# Mutating a nanobody against a cyanobacterial RNase P protein

The target is the ribonuclease P protein component from Cyanophyceae.

Target sequence: MSLARQYRLRSPKAFTQVYRAGKRAGARCLAIKALKLPEQAQSGCSGSRFGISISRKVSKKAVVRNRIKRQIRAALRSLLPQVQAGWQVVISVRSAGAACQYDEFLRELEKLLAKLEVIDGRP

Starting nanobody (both chains numbered sequentially): QVQLVESGGGLVQAGGSLRLACIASGRTEDIFSYAWFRQAPGKEREFVAAIYVGVDETYYGESVKGRFTISRDNAKNTVYLQMNRLKPEDTAVYFCAARDEFSFGVSDKDEYNFWGQGTQVTVSS

Folding the sequences together gives this model.
Amino acid sequence: MSLARQYRLRSPKAFTQVYRAGKRAGARCLAIKALKLPEQAQSGCSGSRFGISISRKVSKKAVVRNRIKRQIRAALRSLLPQVQAGWQVVISVRSAGAACQYDEFLRELEKLLAKLEVIDGRP
Amino acid sequence: QVQLVESGGGLVQAGGSLRLACIASGRTEDIFSYAWFRQAPGKEREFVAAIYVGVDETYYGESVKGRFTISRDNAKNTVYLQMNRLKPEDTAVYFCAARDEFSFGVSDKDEYNFWGQGTQVTVSS
Repeated sequence: MSLARQYRLRSPKAFTQVYRAGKRAGARCLAIKALKLPEQAQSGCSGSRFGISISRKVSKKAVVRNRIKRQIRAALRSLLPQVQAGWQVVISVRSAGAACQYDEFLRELEKLLAKLEVIDGRP
Repeated sequence: QVQLVESGGGLVQAGGSLRLACIASGRTEDIFSYAWFRQAPGKEREFVAAIYVGVDETYYGESVKGRFTISRDNAKNTVYLQMNRLKPEDTAVYFCAARDEFSFGVSDKDEYNFWGQGTQVTVSS
């Protein structure tokens, strides 16, 4: 199952704003940038939103990039109960990410999101 | 789904200036960045400049820093390259490029999936 539409970054402006102003953390498979929005700028019933950036250098094949996106979205879905409100997050797939599996994506996302306080860290 | 058309190329003497334009049409709302690349005969395509949509953040190749300026007119879906203090080494076909998938490799030609046909710039001594 994929990540529900309400949790996806969709506009180029949103990606660019996070890229420019977000706090960064990185690991072997993934890097993230996360930007906390002021309460007045949050839209609708807003929880946090996530976008995935994957370079053609990771794979030139769209089917491969789509598989990686699908695995990352599944990992994010499992972490949603811990996600704090008002974050916009861009997840970048690094070159090594082409060889990474769901378990590695999940472990890295949990670590990176906790480091940037997007999720509740472990007690 | 995105078409890019360059204009403004031509012959100019060393020390002169030229302004290139790139008009984008089609599904431009999905574009994350625009770039200019150039290719001299017998050489690989070289990054010149890029601009992110929405925040106007710009990046320049080392050989053109301080001489070239990339800019964008949102209303006209047009990207410009102002080229000042031109040198014979700037002679090349200049290509406009765009990408609709986000990545951090803004200067990497392989990240761009839409390309114009190019416009020739020739700088004479």

All structures and binding outcomes here were computed, and none was measured.

## 1. D30Y, F32P, G54R, S103V

The binder bearing D30Y, F32P, G54R and S103V underperformed the starting design in predicted binding. In CDR1, F32 had rested against the target's helical P12 and F15, while S103 in CDR3 grazed target S53 and S55. D30 and G54 had no stable partners. The variant could not be placed reliably, though losing the aromatic ring at 32 was one plausible cause.

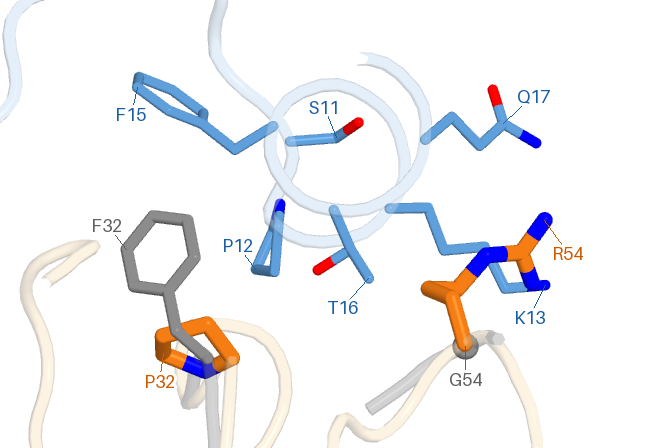
F32P and G54R overlaid on the earlier pose near target P12, K13 and F15, with old side chains gray, new ones orange and target residues blue. In every panel, a dashed line is a polar contact in that particular model; a bond that most other predictions lack is treated as absent in the text.

## 2. V53I, F104M

The starting design was changed by V53I and F104M, and predicted binding was impaired. The binder's V53 (CDR2) had no regular contact, but F104 (CDR3) had lain against target Y19. No dependable pose emerged. Flexible methionine may suit that aromatic partner less well than a flat ring.

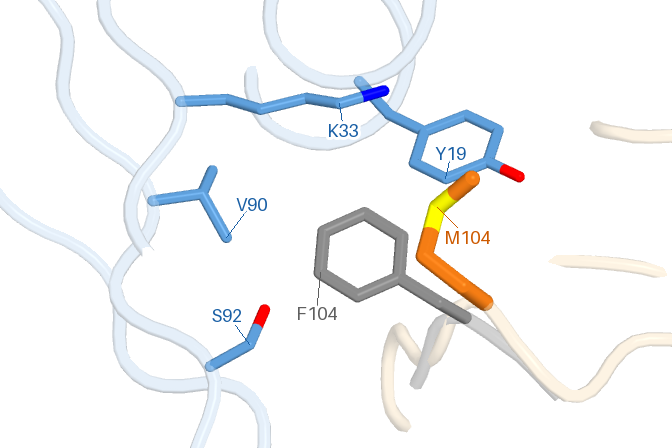
F104M overlaid on the earlier pose, with target Y19, K33, V90 and S92.

## 3. D30S, I31V, F32L, N113Q

After D30S, I31V, F32L and N113Q, the binder showed a predicted loss in affinity, and its placement was uncertain. D30 and I31 had not engaged the target. Leucine kept position 32 hydrophobic but offered target P12 and F15 no ring, while glutamine lengthened a CDR3 side chain that had leaned on target R56. Either could have mattered.

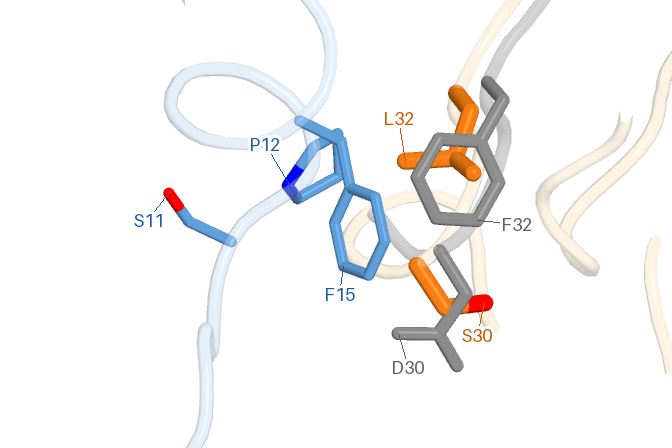
F32L and D30S near target S11, P12 and F15.

## 4. F32Y, F102Q

The F32Y, F102Q variant showed poorer predicted binding and had no trustworthy pose. Both phenylalanines had touched target F15, and F102 in CDR3 had also hydrogen-bonded through its backbone to the target strand at S53. Adding a hydroxyl and a polar amide probably suited this nonpolar patch badly.

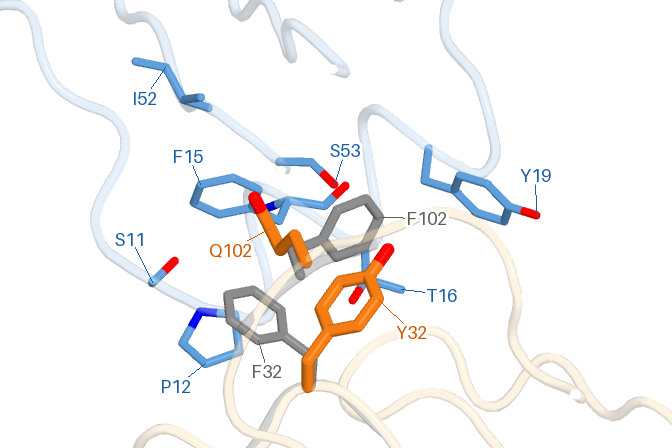
F102Q and F32Y overlaid on the earlier pose, around target P12, F15 and S53.

## 5. Y52R, V53T, G105S, N113D

The binder bearing Y52R, V53T, G105S and N113D was predicted to perform about like the running best, still the starting design. In CDR2, previously unengaged positions reached the target helix: R52 met Y19, and T53 brushed P12 and T16. The binder's S105, like the glycine, found no partner.

D113 turned simple contact with target R56 into a salt bridge, and F32 picked up target S11, but the binder's E101 lost its salt bridge to R65. Gains and losses may have cancelled, and the mutations were not kept.

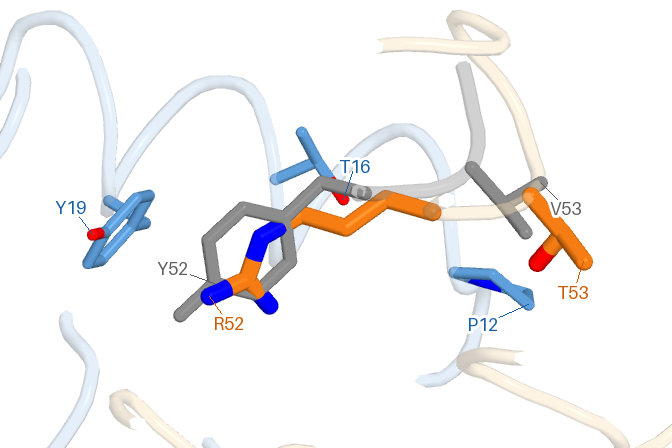
Y52R and V53T beside target P12, T16 and Y19.

## 6. E29S, F32M, Y52N, F102S

With E29S, F32M, Y52N and F102S, the computed effect was weaker binding, and no clear arrangement was found. The binder's E29 and Y52 had no contacts to lose. The likelier cost was removing both rings from target F15, especially since serine supplies very little nonpolar surface.

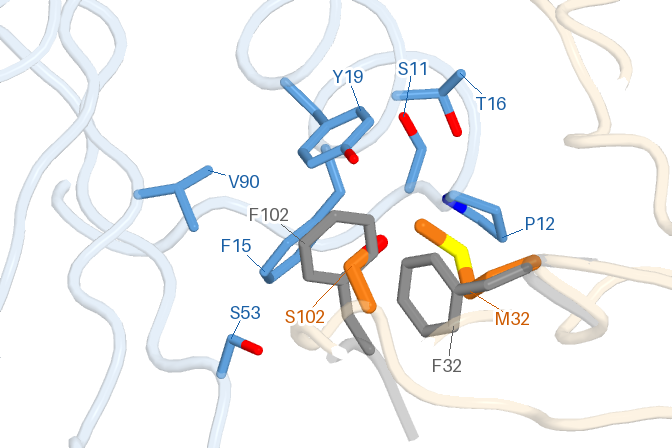
F102S and F32M overlaid on the earlier pose, near target P12, F15 and S53.

## 7. S103P, N113D

After S103P and N113D, predicted affinity fell below the running best. The pose was too uncertain to tell whether D113 paired with target R56 again. Since variant 5 had accommodated that aspartate, proline was the stronger suspect: it would constrain the backbone right beside F102's hydrogen bond to target S53.

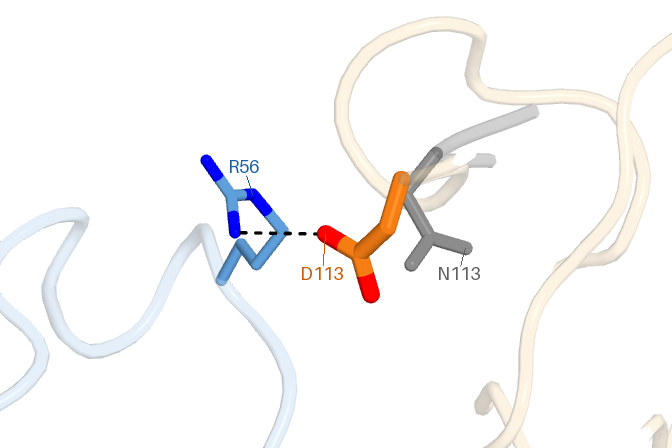
N113D next to target R56.

## 8. S103M, D108W

The S103M, D108W variant showed poorer computed binding, with its position on the target unresolved. S103 had made only glancing contact, whereas D108 in CDR3 had formed a salt bridge with target K57. Bulky, neutral tryptophan cannot replace that charge pair, which may explain the decline.

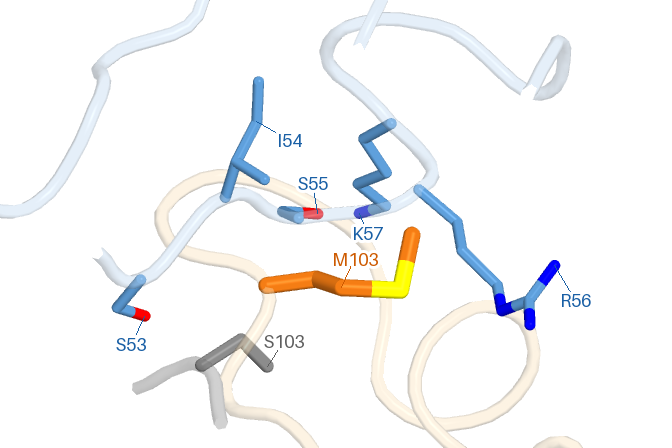
S103M overlaid on the earlier pose, along target S53 to K57.

## 9. G54W, Y59W

The binder bearing G54W and Y59W fell short of the running best in predicted binding and could not be positioned with confidence. Neither CDR2 residue had touched the target consistently, so lost contacts did not explain this. The loop may need glycine's flexibility or lack room for tryptophan.

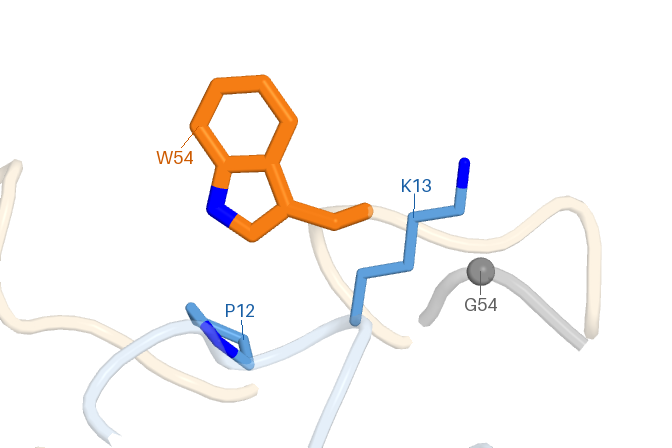
G54W near target P12 and K13.

## 10. I31V, G54Y, E57W, S103L

Introducing I31V, G54Y, E57W and S103L impaired predicted binding and left the pose in doubt. Of these binder positions, only 103 had touched the target, lightly, at S53 and S55. The contacts offered no explanation, though a large ring had again replaced G54.

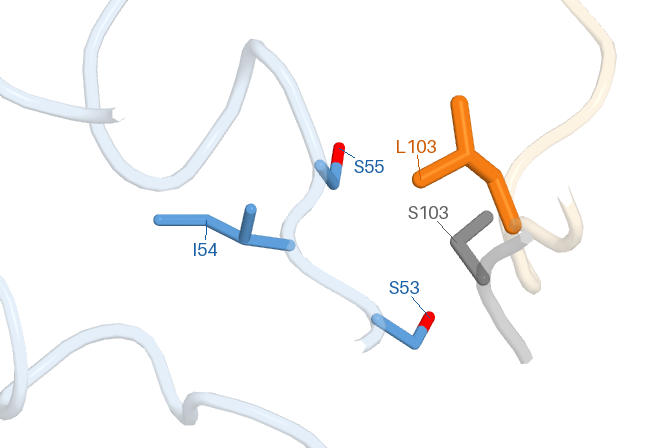
S103L beside target S53, I54 and S55.

## 11. G54Y, F102R

After G54Y and F102R, the binder was expected to lose affinity, and no reliable complex was obtained. Arginine put a positive charge where a ring had met target F15, on a protein already rich in lysine and arginine. That looked unfavorable, but the unengaged G54 had also been replaced, so the cause stayed ambiguous.

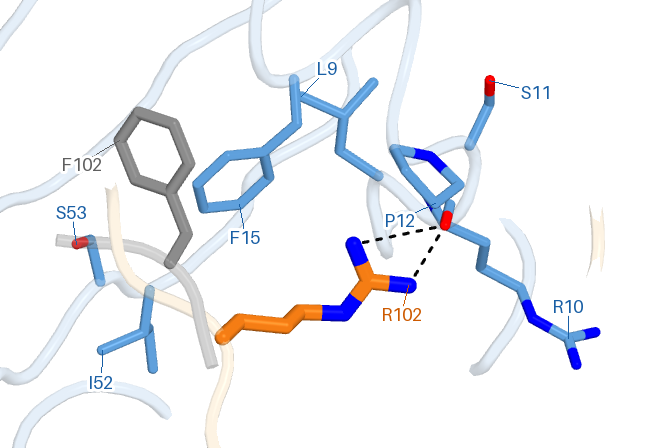
F102R among target R10, P12, F15 and S53.

## 12. Y52R, V53S, S103L, G105D

The Y52R, V53S, S103L, G105D variant showed better predicted binding. L103 settled against S55 in a target loop, which serine had only grazed. In CDR2, R52 and S53 gained faint contacts with target T16 and P12, respectively. D105 had no steady partner, though its charge may have suited the basic target. The gain came despite losing the salt bridge from the binder's E101 to R65.

Leucine's larger surface plausibly helped, but S103L had also appeared in variant 10 and Y52R in variant 5, so neither guaranteed improvement. All four mutations were carried forward as the new running best.

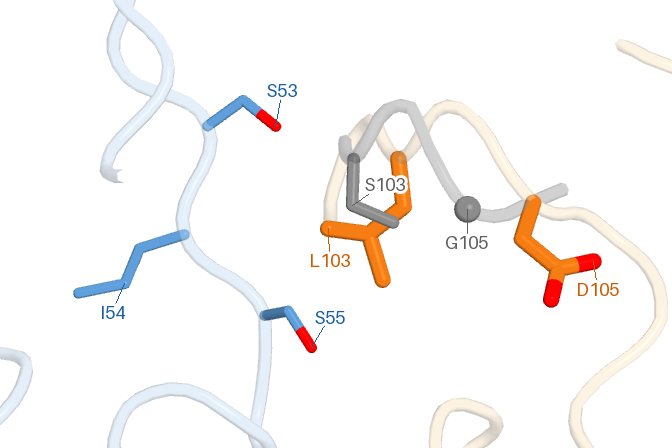
S103L and G105D, with target S53, I54 and S55.

## 13. F32W, G54L

The binder bearing F32W and G54L underperformed the new running best by a wide predicted margin and had no well-defined pose. Tryptophan kept a ring at 32, but may have been too large for the spot against target P12 and F15. Replacing G54, which still had no contact, could equally have disturbed CDR2.

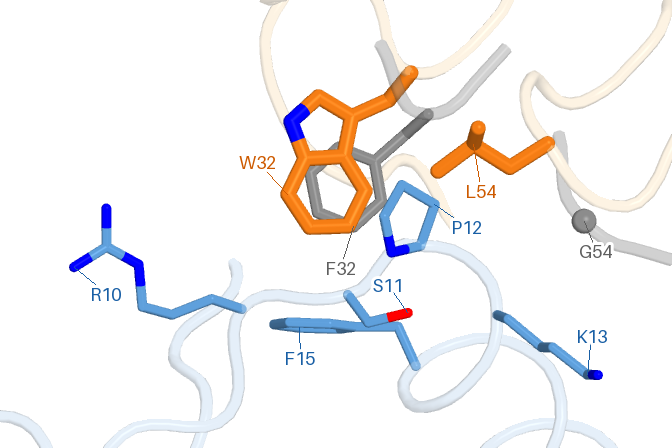
F32W and G54L near target P12, K13 and F15.

## 14. V55T, E57Y

The running best was changed by V55T and E57Y, and predicted binding was greatly enhanced. By now, both CDR2 positions reached the target helix. T55 kept the contact with K13 that similarly shaped valine had made. Y57 gave up glutamate's salt bridge to target R20 and lay against T16 instead.

A broad ring on the helix may have been worth more than an exposed charge pair, although threonine's added polarity could also have helped. Both mutations were kept.

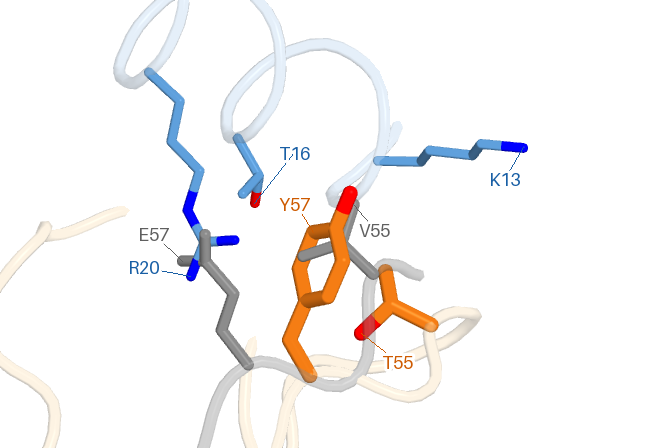
E57Y and V55T against target K13, T16 and R20.

## 15. F104Y, D110E

After F104Y and D110E, the binder showed a predicted gain in affinity over the running best. Y104 preserved the ring contact with target Y19 and extended to R20, whose polar end plausibly suits a tyrosine. E110, also in CDR3, retained aspartate's backbone hydrogen bond to target R56. The visible change was at 104, but the mutations were not tested separately. Both were carried forward.

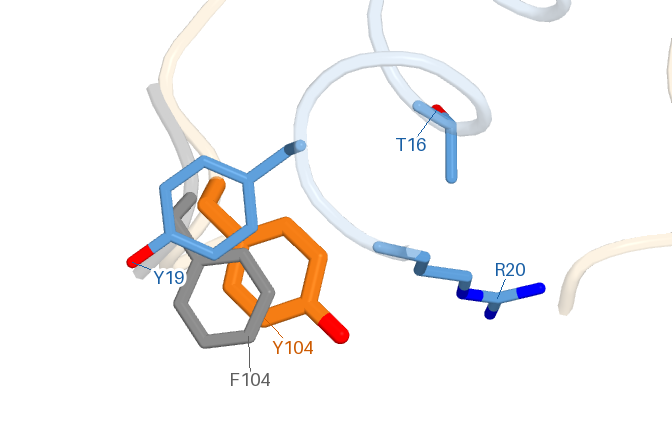
F104Y beside target T16, Y19 and R20.

## 16. Y57L, F102Y, L103N, Y104N

The Y57L, F102Y, L103N, Y104N variant showed far poorer predicted binding and could not be placed with any certainty. It removed the rings that had covered target K13 and T16 (Y57) and Y19 and R20 (Y104). It also made the side chain against target S55 polar and added a hydroxyl to F102, which had touched target F15 and T16. Losing so much nonpolar contact at once was the probable cause.

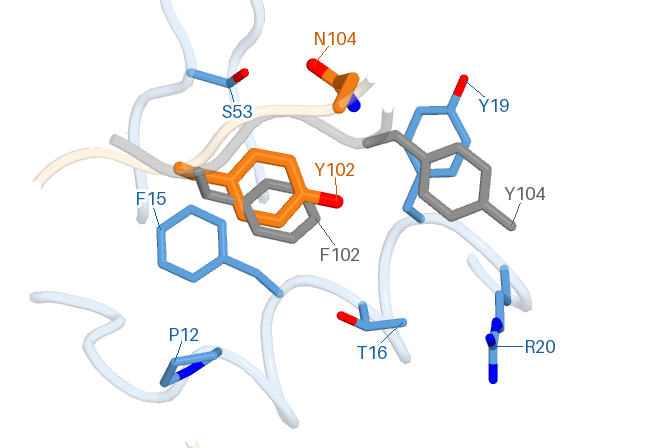
F102Y and Y104N overlaid on the earlier pose, near target F15, T16, Y19 and R20.

## The resulting design and the target's preferences

The best design was variant 15, carrying Y52R, V53S, V55T, E57Y, S103L, F104Y, G105D and D110E. Its interface was confidently modelled, and its predicted binding was far better than the start's.

Final sequence: QVQLVESGGGLVQAGGSLRLACIASGRTEDIFSYAWFRQAPGKEREFVAAIRSGTDYTYYGESVKGRFTISRDNAKNTVYLQMNRLKPEDTAVYFCAARDEFLYDVSDKEEYNFWGQGTQVTVSS

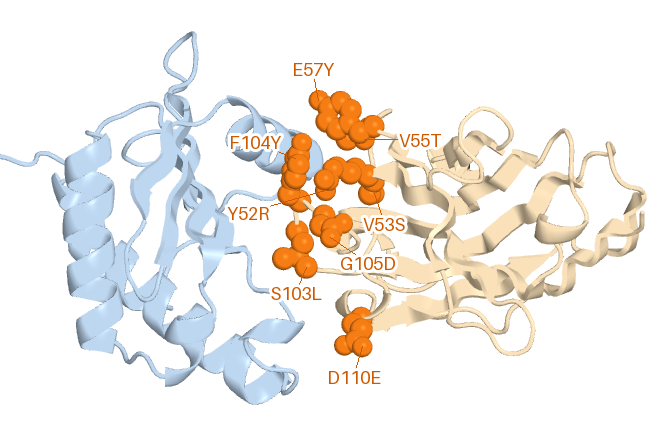
The final complex, with the target pale blue, the binder pale orange and side chains that differ from the start as orange spheres.

The predictions favored aromatic coverage of the target helix from P12 to R20: F32 on P12 and F15, F102 on F15 and T16, Y57 on K13 and T16, and Y104 on Y19 and R20. Alongside these, the binder's T55 touched K13 and its R52 hydrogen-bonded to T16. In CDR3, F102's backbone bonded to target S53, and the favored design placed hydrophobic L103 against target S55.

Acidic CDR3 residues served the basic surface nearby. D108 paired with target K57, and E101 ended up paired with K69. E111 hydrogen-bonded to target S55 and the R56 backbone, while E110 made its own backbone hydrogen bond with R56.

The predictions argued against replacing the binder's F32, G54 or F102, removing the ring at 104 or the charge at 108, and putting proline at 103. Every such variant fared worse, but each carried other mutations too, so these remain inferences from combinations.